Designing a minibinder against a DUF4286 protein

The target is a DUF4286 domain-containing protein from Capnocytophaga, possibly a single domain of it.

Target sequence: MKYIYNVTYHVAPQVAAQWQDWIAERLPQWLKQSHFAQVKILKIHLDHPDSEAFSLQYETEDKEIAARFQAEQELIHRQAIYEQFGEKVLSFGTLLEEKETLVSD

Starting binder: QNLSSLSYSEQIRELRRALRAFRRMRGGGLTPEQIKEIMRRLLIDEGMPPEEVERVIKNSVSPGDLFFQLLNNYPAYAARLLAALQRFVRQR

Folding the sequences together gives this model.
């Protein structure tokens, strides 16, 4: 895999279960509309969190798919989340390019 | 030592405290749009180039989102903005 668009979500504990249900319901459509090959949902484990944290990693071999998502879709997703959860859910997206994978013997 | 004196979680907590204080201001609470306008003015006063301020404002859906995008893209200006917001709230 060559390109990953990572979105890290910081979710207030009071809405974490609701947000997880909400995102799970919408993620299939978001994936289809964005043309990413797949998305991984990761829980970010914090020692003593003031919030819960999750990472959504959209993966593609096509740079244009990732660039278009960054330019057009990511803001639309933030707007949809704001309409549902207000500022109890905040997020930031980062475009990543896989440079090298090292494998141990 | 650290990239800032506060973690993301701690900075989010301080931002939320400041935003809640806007709701306690005399004369009624401020709307999200009014808060974003205050943030715009404060960023300009802190020396952020106006065209960059406009770009950040347009790429945000709320005051909290604006701060969080700024924190990740312009952490020095985010720190200045947070301090300025806290001062603004205390003076009211």
């Amino acid at each position: 895999m060559k390109y990953i668009y990572n979105v890290t979500y910081h979710v207030a504990p009071q809405v974490a279960a609701q947000w997880q249900d909400w995102i799970a319901e919408r993620l299939p459509q978001w994936l289809k509309q964005s043309h990413f090959a797949q998305v991984k949902i990761l829980k970010i484990h914090l020692d003593h969190p003031d919030s819960e944290a999750f990472s959504l990693q959209y993966e593609t071999e096509d740079k244009e798919i990732a660039a278009r998502f960054q330019a057009e879709q990511e803001l639309i997703h933030r707007q949809a989340i704001y309409e549902q959860f207000g500022e109890k859910v905040l997020s930031f997206g980062t475009l990543l390019e896989e440079k090298e994978t090292l494998v141990s013997d | 030592q650290n990239l800032s004196s506060l973690s993301y979680s701690e900075q989010i907590r301080e931002l939320r405290r400041a935003l809640r204080a806007f709701r306690r201001m005399r004369g009624g609470g401020l709307t999200p749009e009014q808060i974003k306008e205050i943030m715009r003015r404060l960023l300009i006063d802190e020396g952020m180039p106006p065209e960059e301020v406009e770009r950040v404002i347009k790429n945000s859906v709320s005051p909290g989102d604006l701060f969080f995008q700024l924190l990740n893209n312009y952490p020095a200006y985010a720190a200045r903005l947070l301090a300025a917001l806290q001062r603004f709230v205390r003076q009211r």

All structures and binding effects described here are computed, not measured.

Design 1. We begin with G64P and D65S in the binder's helix 4. The Gly64 backbone hydrogen-bonds to target Glu87, and Asp65 forms a salt bridge with target Arg78. If you make these swaps, predicted binding drops sharply, and no reliable complex emerges. Proline has no backbone NH to donate and serine has no charge, so either swap could remove an anchor.

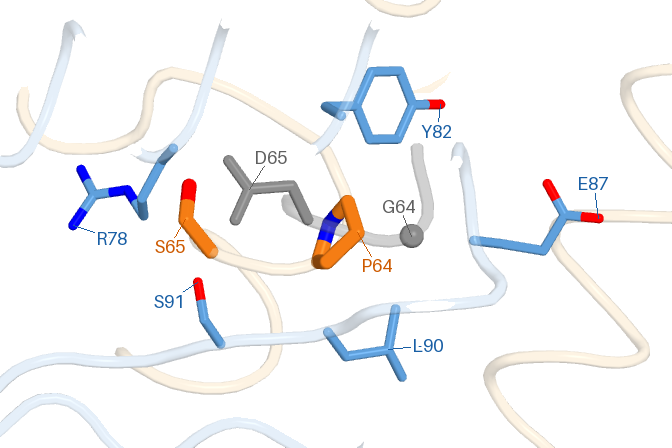
G64P and D65S near target Arg78 and Glu87, with old side chains in gray, new ones in orange and target residues in blue. Dashes in these pictures mark polar contacts in a single prediction; the description keeps to bonds found in a majority of the models.

Design 2. Next come Y8T in helix 1, where Tyr8 rests against target His10, and N72M in helix 4, where Asn72 rests against target Phe92. In the prediction, this variant behaves much like the parent sequence, which we keep. Thr8 only grazes His10, while Met72 holds the Phe92 contact. Neither original side chain appears essential.

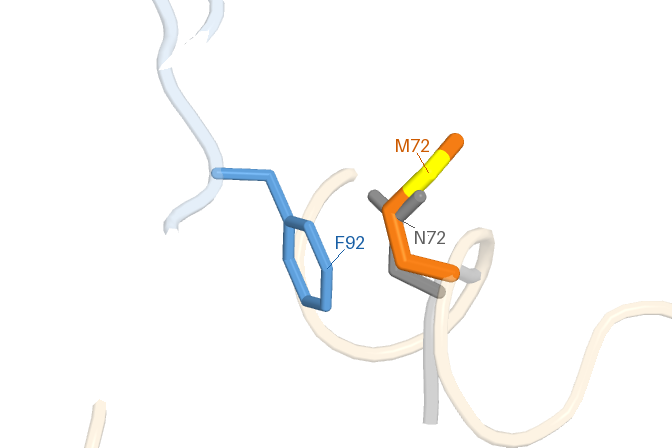
N72M beside target Phe92.

Design 3. N72H changes the same neighbor of target Phe92, and Q91R changes a helix 5 residue with no lasting target contact. The computed verdict is neutral, so neither is retained. His72 still meets Phe92 and Arg91 stays clear of the target, while binder Arg16 and Asn73 each lose a contact. Position 72 seems to accept quite different side chains.

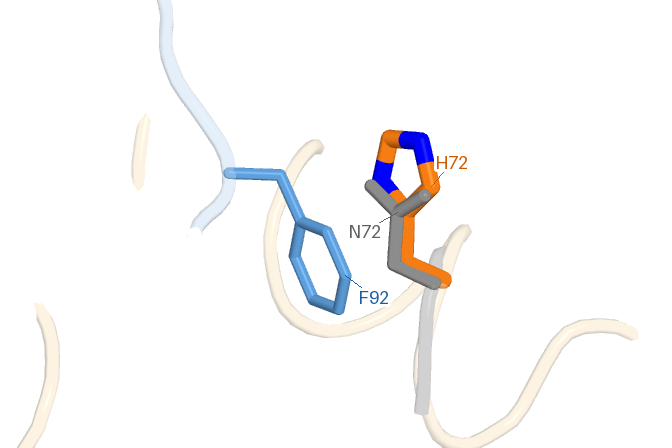
N72H beside target Phe92.

Design 4. L19I alters a helix 1 residue that brushes target Glu87. S62P replaces a loop serine that lies against target Tyr82 and hydrogen-bonds to Glu87. Basically, the pair pushes predicted binding far downward, leaving no trustworthy pose. Proline removes the hydroxyl and constrains the loop, a plausible cause, though Ile19 may contribute.

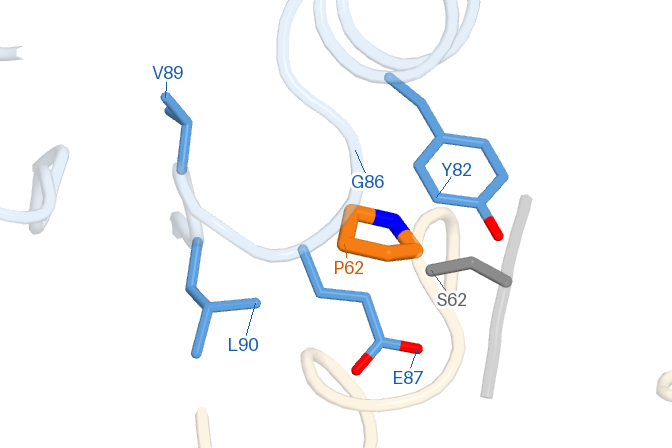
S62P near target Tyr82 and Glu87.

Design 5. Y8H replaces the tyrosine on target His10, and P32N replaces a helix 2 proline that just reaches target Tyr82. Make both, and predicted binding goes up, giving us a new parent sequence. His8 has no steady contact, but Asn32 hydrogen-bonds to Tyr82, and binder Ser9 gains a bond to target Ser51. An amide offers polar groups that proline lacks, which may explain the gain, although neither swap is tested alone.

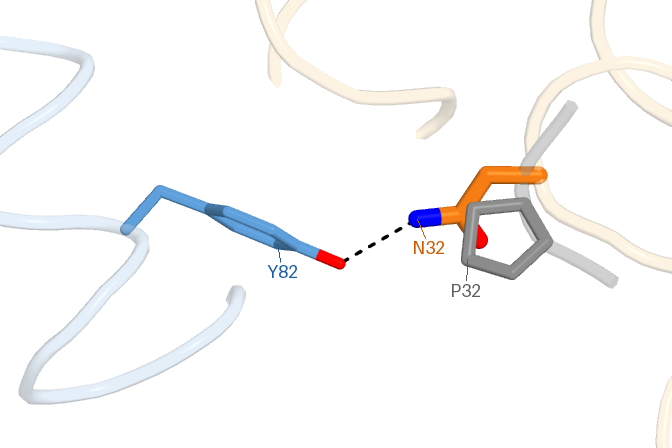
P32N beside target Tyr82.

Design 6. Here we combine S9D, Q11I, I12A and N72H. Ser9 hydrogen-bonds to target His10 and Ser51, Gln11 has no regular partner, Ile12 packs against target His10 and Leu90, and Asn72 touches target Phe92. The variant is predicted to be an improved binder and becomes the parent sequence.

Asp9 now lies against target Leu46 and Asp47, bonding to the Asp47 backbone despite their like charges. Ala12 makes only faint contact, Ile11 makes no steady one, and His72 stays on Phe92. Binder His8 reaches target Ile44 and binder Leu15 reaches Leu90, while the salt bridges from binder Arg13 and Arg23 disappear. Perhaps the smaller residue at 12 lets helix 1 settle differently, but the credit belongs to the set.

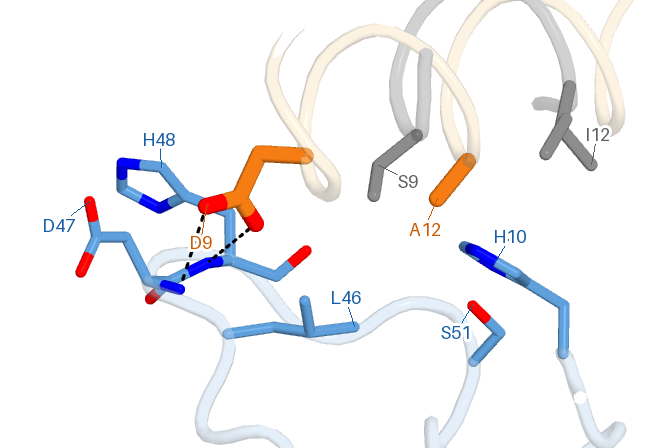
S9D and I12A near target His10, Leu46 and Asp47, with the old binder laid onto the new pose.

Design 7. The swaps are A12F, R16L, R26Y and N59F. Ala12 skims target His10 and Ser51, Arg16 and Arg26 form salt bridges with target Asp50 and Glu87 respectively, and loop residue Asn59 hydrogen-bonds to target Arg78. The computed verdict is a large loss, and the parent sequence stands. Phe12 packs widely, Leu16 moves to Glu87, Tyr26 loses touch, and Phe59 meets target Leu75 but keeps only its backbone bond to Arg78. Binder Asp9 also loses its bond to target Asp47. The added packing apparently cannot repay the lost polar contacts.

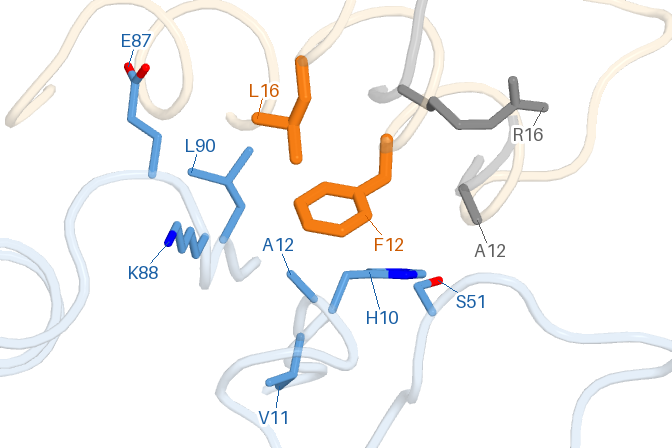
A12F and R16L near target His10, Glu87 and Leu90.

Design 8. Consider D9Y, L19I, V61F and F68L. Asp9 holds the target's Leu46–Asp47 loop, Leu19 touches target Glu87 and Leu90, Val61 touches target Gln79 and Tyr82, and Phe68 covers target Leu90, Ser91 and Phe92. Together, these push expected binding steeply downward, so all are discarded. Phe61 gains contacts and Leu68 keeps the old ones, but Tyr9 moves to target Ser51 and Ile19 disengages. A weakened grip by helix 1 is one likely cause.

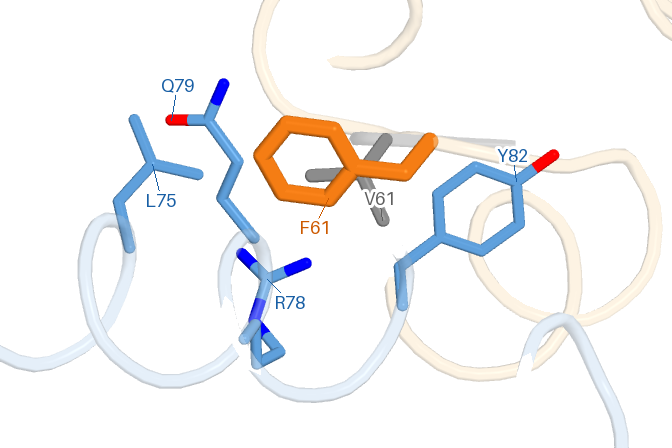
V61F among target Leu75, Arg78, Gln79 and Tyr82.

Design 9. D9S restores serine where Asp9 bonds to the target's Asp47 backbone, and N59Q lengthens the side chain bonded to target Arg78. If you make these swaps, predicted binding falls a long way, so we keep the parent sequence. Ser9 returns to target His10 and Ser51, binder His8 and Leu15 lose packing, and Gln59 retains only the backbone bond. Even a conservative swap can evidently misplace a hydrogen-bonding group.

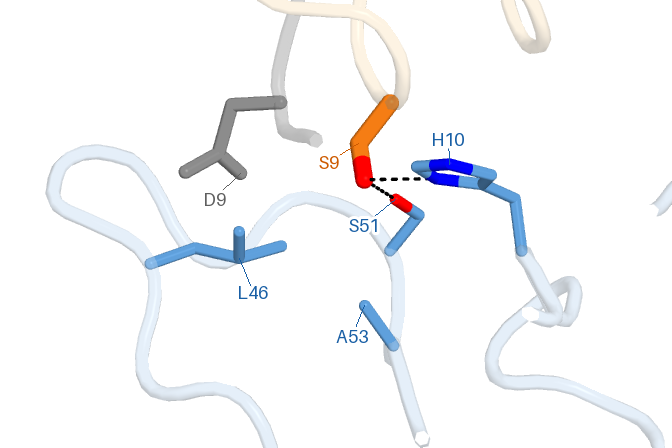
D9S near target His10, Leu46 and Ser51, with the old binder laid onto the new pose.

Design 10. D65G and Q69A shorten two helix 4 residues that touch target Arg78. Asp65 supplies the salt bridge, and Gln69 also bonds to the backbone of target Ser91. The variant is modelled as a badly compromised binder and is dropped. Gly65 and Ala69 hardly reach the target, and binder Asn59 loses its side-chain bond to Arg78. This suggests that the three residues hold the arginine cooperatively.

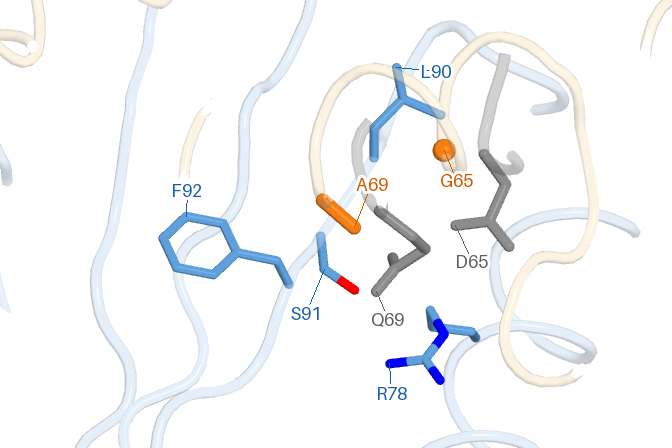
D65G and Q69A near target Arg78, Ser91 and Phe92.

Design 11. Now take N59R, F68T, L71A and H72N. Asn59 bonds to target Arg78, Phe68 spans target Leu90 to Phe92, Leu71 has no steady target contact, and His72 touches Phe92. The predicted verdict is a heavy loss, and none is kept. Arg59 retains only the backbone bond, Thr68 and Asn72 touch only Phe92, and Ala71 stays off the target. A positive charge beside Arg78 is probably unfavorable, and shrinking Leu71 might disturb the binder's own packing.

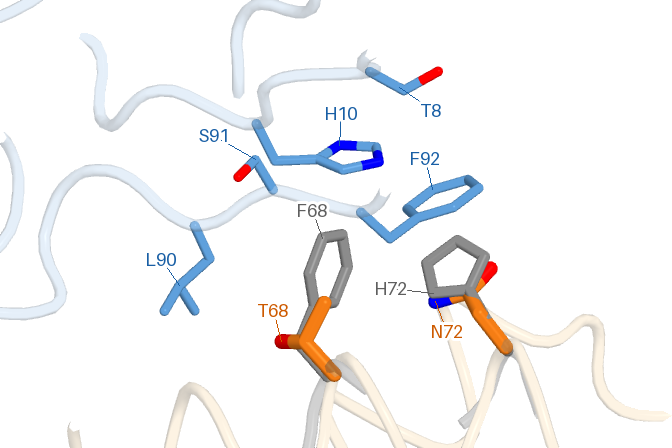
F68T and H72N near target Leu90, Ser91 and Phe92.

Design 12. F68M and Q69M replace the ring lying on the target's Leu90–Phe92 strand and the amide bonded to that strand's backbone. Basically, they push computed binding far downward, and the parent sequence stays. The pose shifts, with Met68 touching only Leu90 and Met69 just brushing target Arg78 and Phe92. Methionine cannot reproduce glutamine's hydrogen bond, which may let the binder slip.

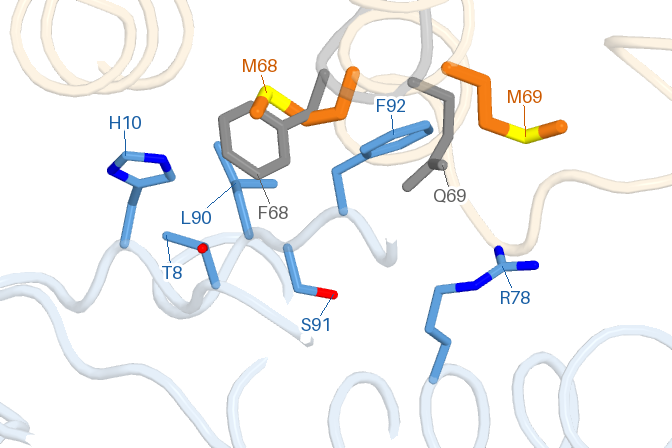
F68M and Q69M near target Arg78, Leu90, Ser91 and Phe92.

Design 13. R16I replaces the arginine paired with target Asp50, and F68A removes the ring from target Leu90, Ser91 and Phe92. Make these two swaps, and predicted binding goes up, so both enter the parent sequence. Ile16 still touches Asp50, without a salt bridge, and Ala68 only skims the strand. However, binder Ile11 now packs against Phe92, and binder His72 hydrogen-bonds to target Thr94 and the Gly93 backbone. Removing the ring may let these neighbors settle in, though its effect cannot be separated from that of R16I.

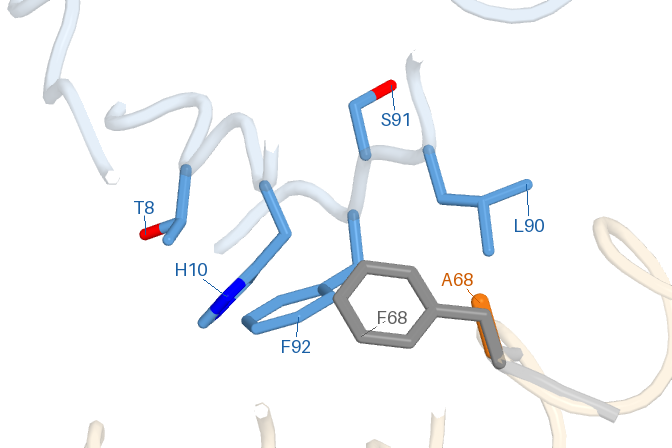
F68A near target Leu90, Ser91 and Phe92.

Design 14. We turn to D9N, R26E, N59K and P63E. Asp9 now bonds to the backbones of target Asp47 and His48, Arg26 pairs with target Glu87, Asn59 bonds to target Arg78, and Pro63 grazes Glu87. The variant is predicted to be a much poorer binder, with no dependable pose, and is set aside. Repulsion is a reasonable guess, since two acids are placed near Glu87 and a lysine near Arg78.

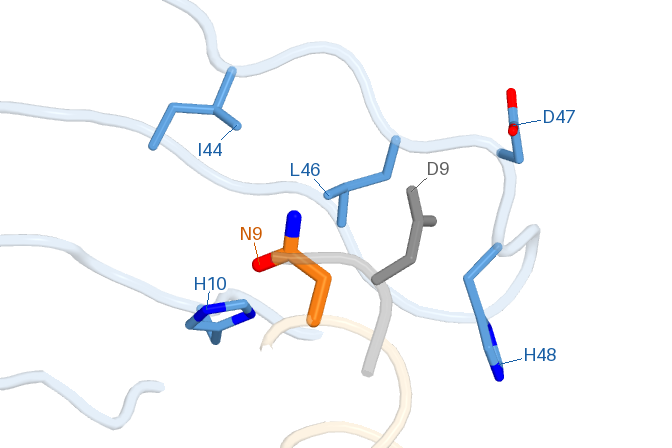
D9N near target Leu46, Asp47 and His48, with the variant laid onto the earlier design's pose.

Design 15. The swaps are D9R, S62K, D65E and Q69E. The old residues bond, respectively, to the target's Asp47–His48 backbone, Glu87, Arg78 and Ser91 backbone. The computed verdict is a severe loss, so the parent sequence is unchanged. No credible complex is available to inspect. Arg9, Lys62 and Glu65 all look complementary to nearby target charges, so length and bonding geometry may matter more than charge alone.

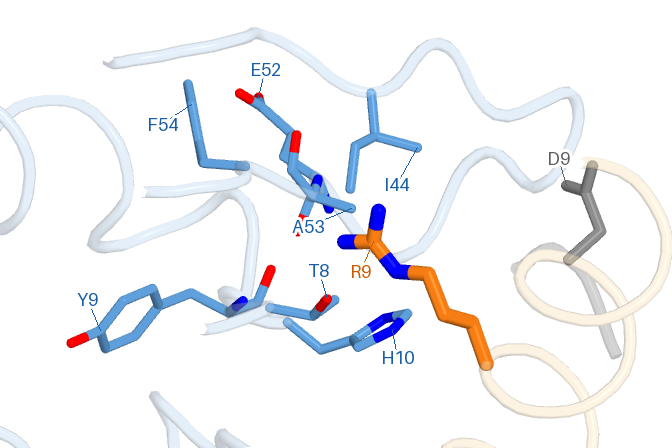
D9R near target His10, Ile44 and Glu52, with the variant laid onto the earlier design's pose.

Design 16. This design carries L15M, L19Y, S62N and A68T. Both leucines pack against target Leu90, with Leu15 also on target His10 and Leu19 on target Glu87. Ser62 bonds to Glu87, and Ala68 skims the Leu90–Phe92 strand. In short, the set pushes predicted binding far downward and is not retained. The pose moves, Met15 disengages, and Asn62 loses the Glu87 bond while Tyr19 gains one. Thr68 touches Ser91 and Phe92, but none of the four now packs against Leu90, which may unseat the binder.

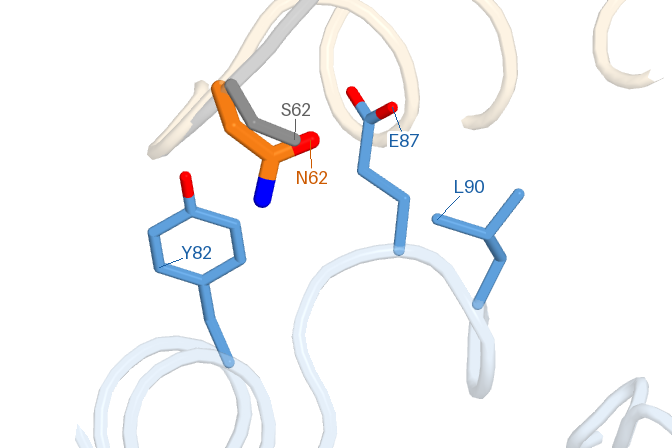
S62N near target Tyr82, Glu87 and Leu90.

Design 17. D65N neutralizes the partner of target Arg78, and Q69L replaces the amide bonded to the target's Ser91 backbone. If you make both, predicted binding goes down, and we keep the parent sequence. Asn65 still touches Arg78, without the salt bridge, and Leu69 packs against target Phe92. Binder Asn59 again loses its side-chain bond to Arg78. Packing seems an incomplete substitute for this polar network.

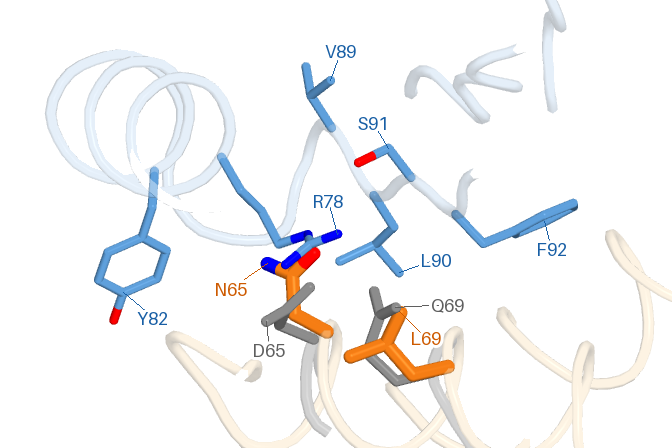
D65N and Q69L near target Arg78, Ser91 and Phe92.

Design 18. D9K reverses the charge on the residue holding the target's Leu46–His48 loop, and L15V shortens the one against target His10 and Leu90. The variant is modelled as a weaker binder and is not adopted. Lys9 barely reaches the loop, and Val15 only brushes Leu90. Lysine's charge should suit target Asp47, but it probably cannot replace aspartate's bonds to the backbone.

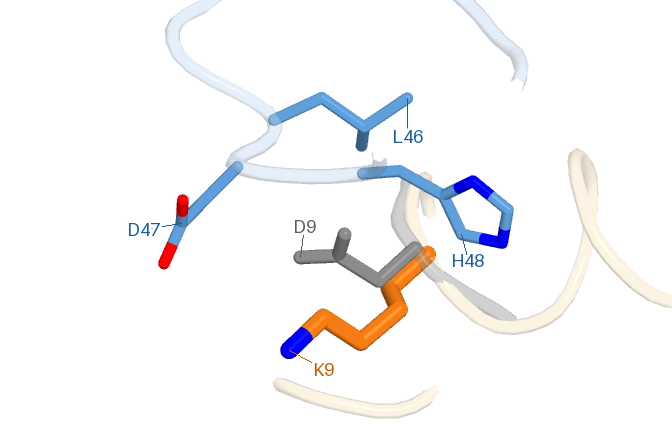
D9K near target Leu46, Asp47 and His48.

The best design overall is design 13, which carries Y8H, S9D, Q11I, I12A, R16I, P32N, F68A and N72H. It is predicted to bind far better than the starting binder, with a confidently modelled interface.

Final binder: QNLSSLSHDEIARELIRALRAFRRMRGGGLTNEQIKEIMRRLLIDEGMPPEEVERVIKNSVSPGDLFAQLLHNYPAYAARLLAALQRFVRQR

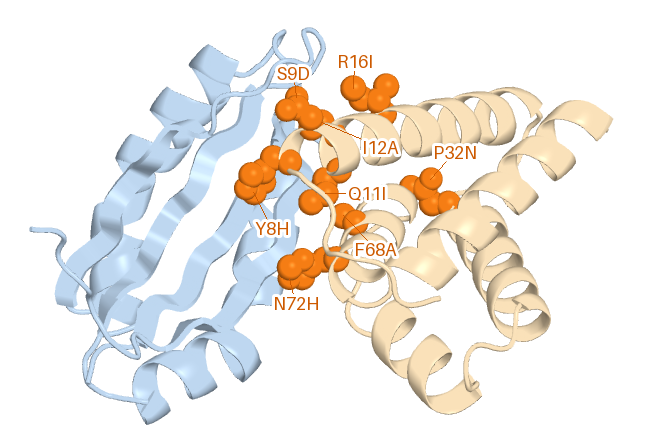
The whole final complex, with the target in pale blue, the binder in pale orange and side chains that differ from the start as orange spheres.

What does this target want? Because swaps always come in groups, preferences at single positions are inferences. The predictions favor a polar network around target Arg78, made of binder Asn59, a short acid at 65, and Gln69, which also bonds to the target's Ser91 backbone. At target Glu87 they favor binder Ser62, Gly64 and a positive Arg26, and at target Tyr82 they favor binder Val61 and a hydrogen-bonding Asn32.

On helix 1, the predictions favor Asp9 against the target's Asp47–His48 backbone, leucines at 15 and 19 against target Leu90, and isoleucines at 11 and 16 against target Phe92 and Asp50. Alanines at 12 and 68 accompany the gains, apparently leaving room for neighbors, including binder His72 beside target Phe92, Gly93 and Thr94. The predictions argue against proline at 62 or 64, positive charge at 9 or 59, and trading the hydrogen bonds of 59, 65 and 69 for hydrophobic packing.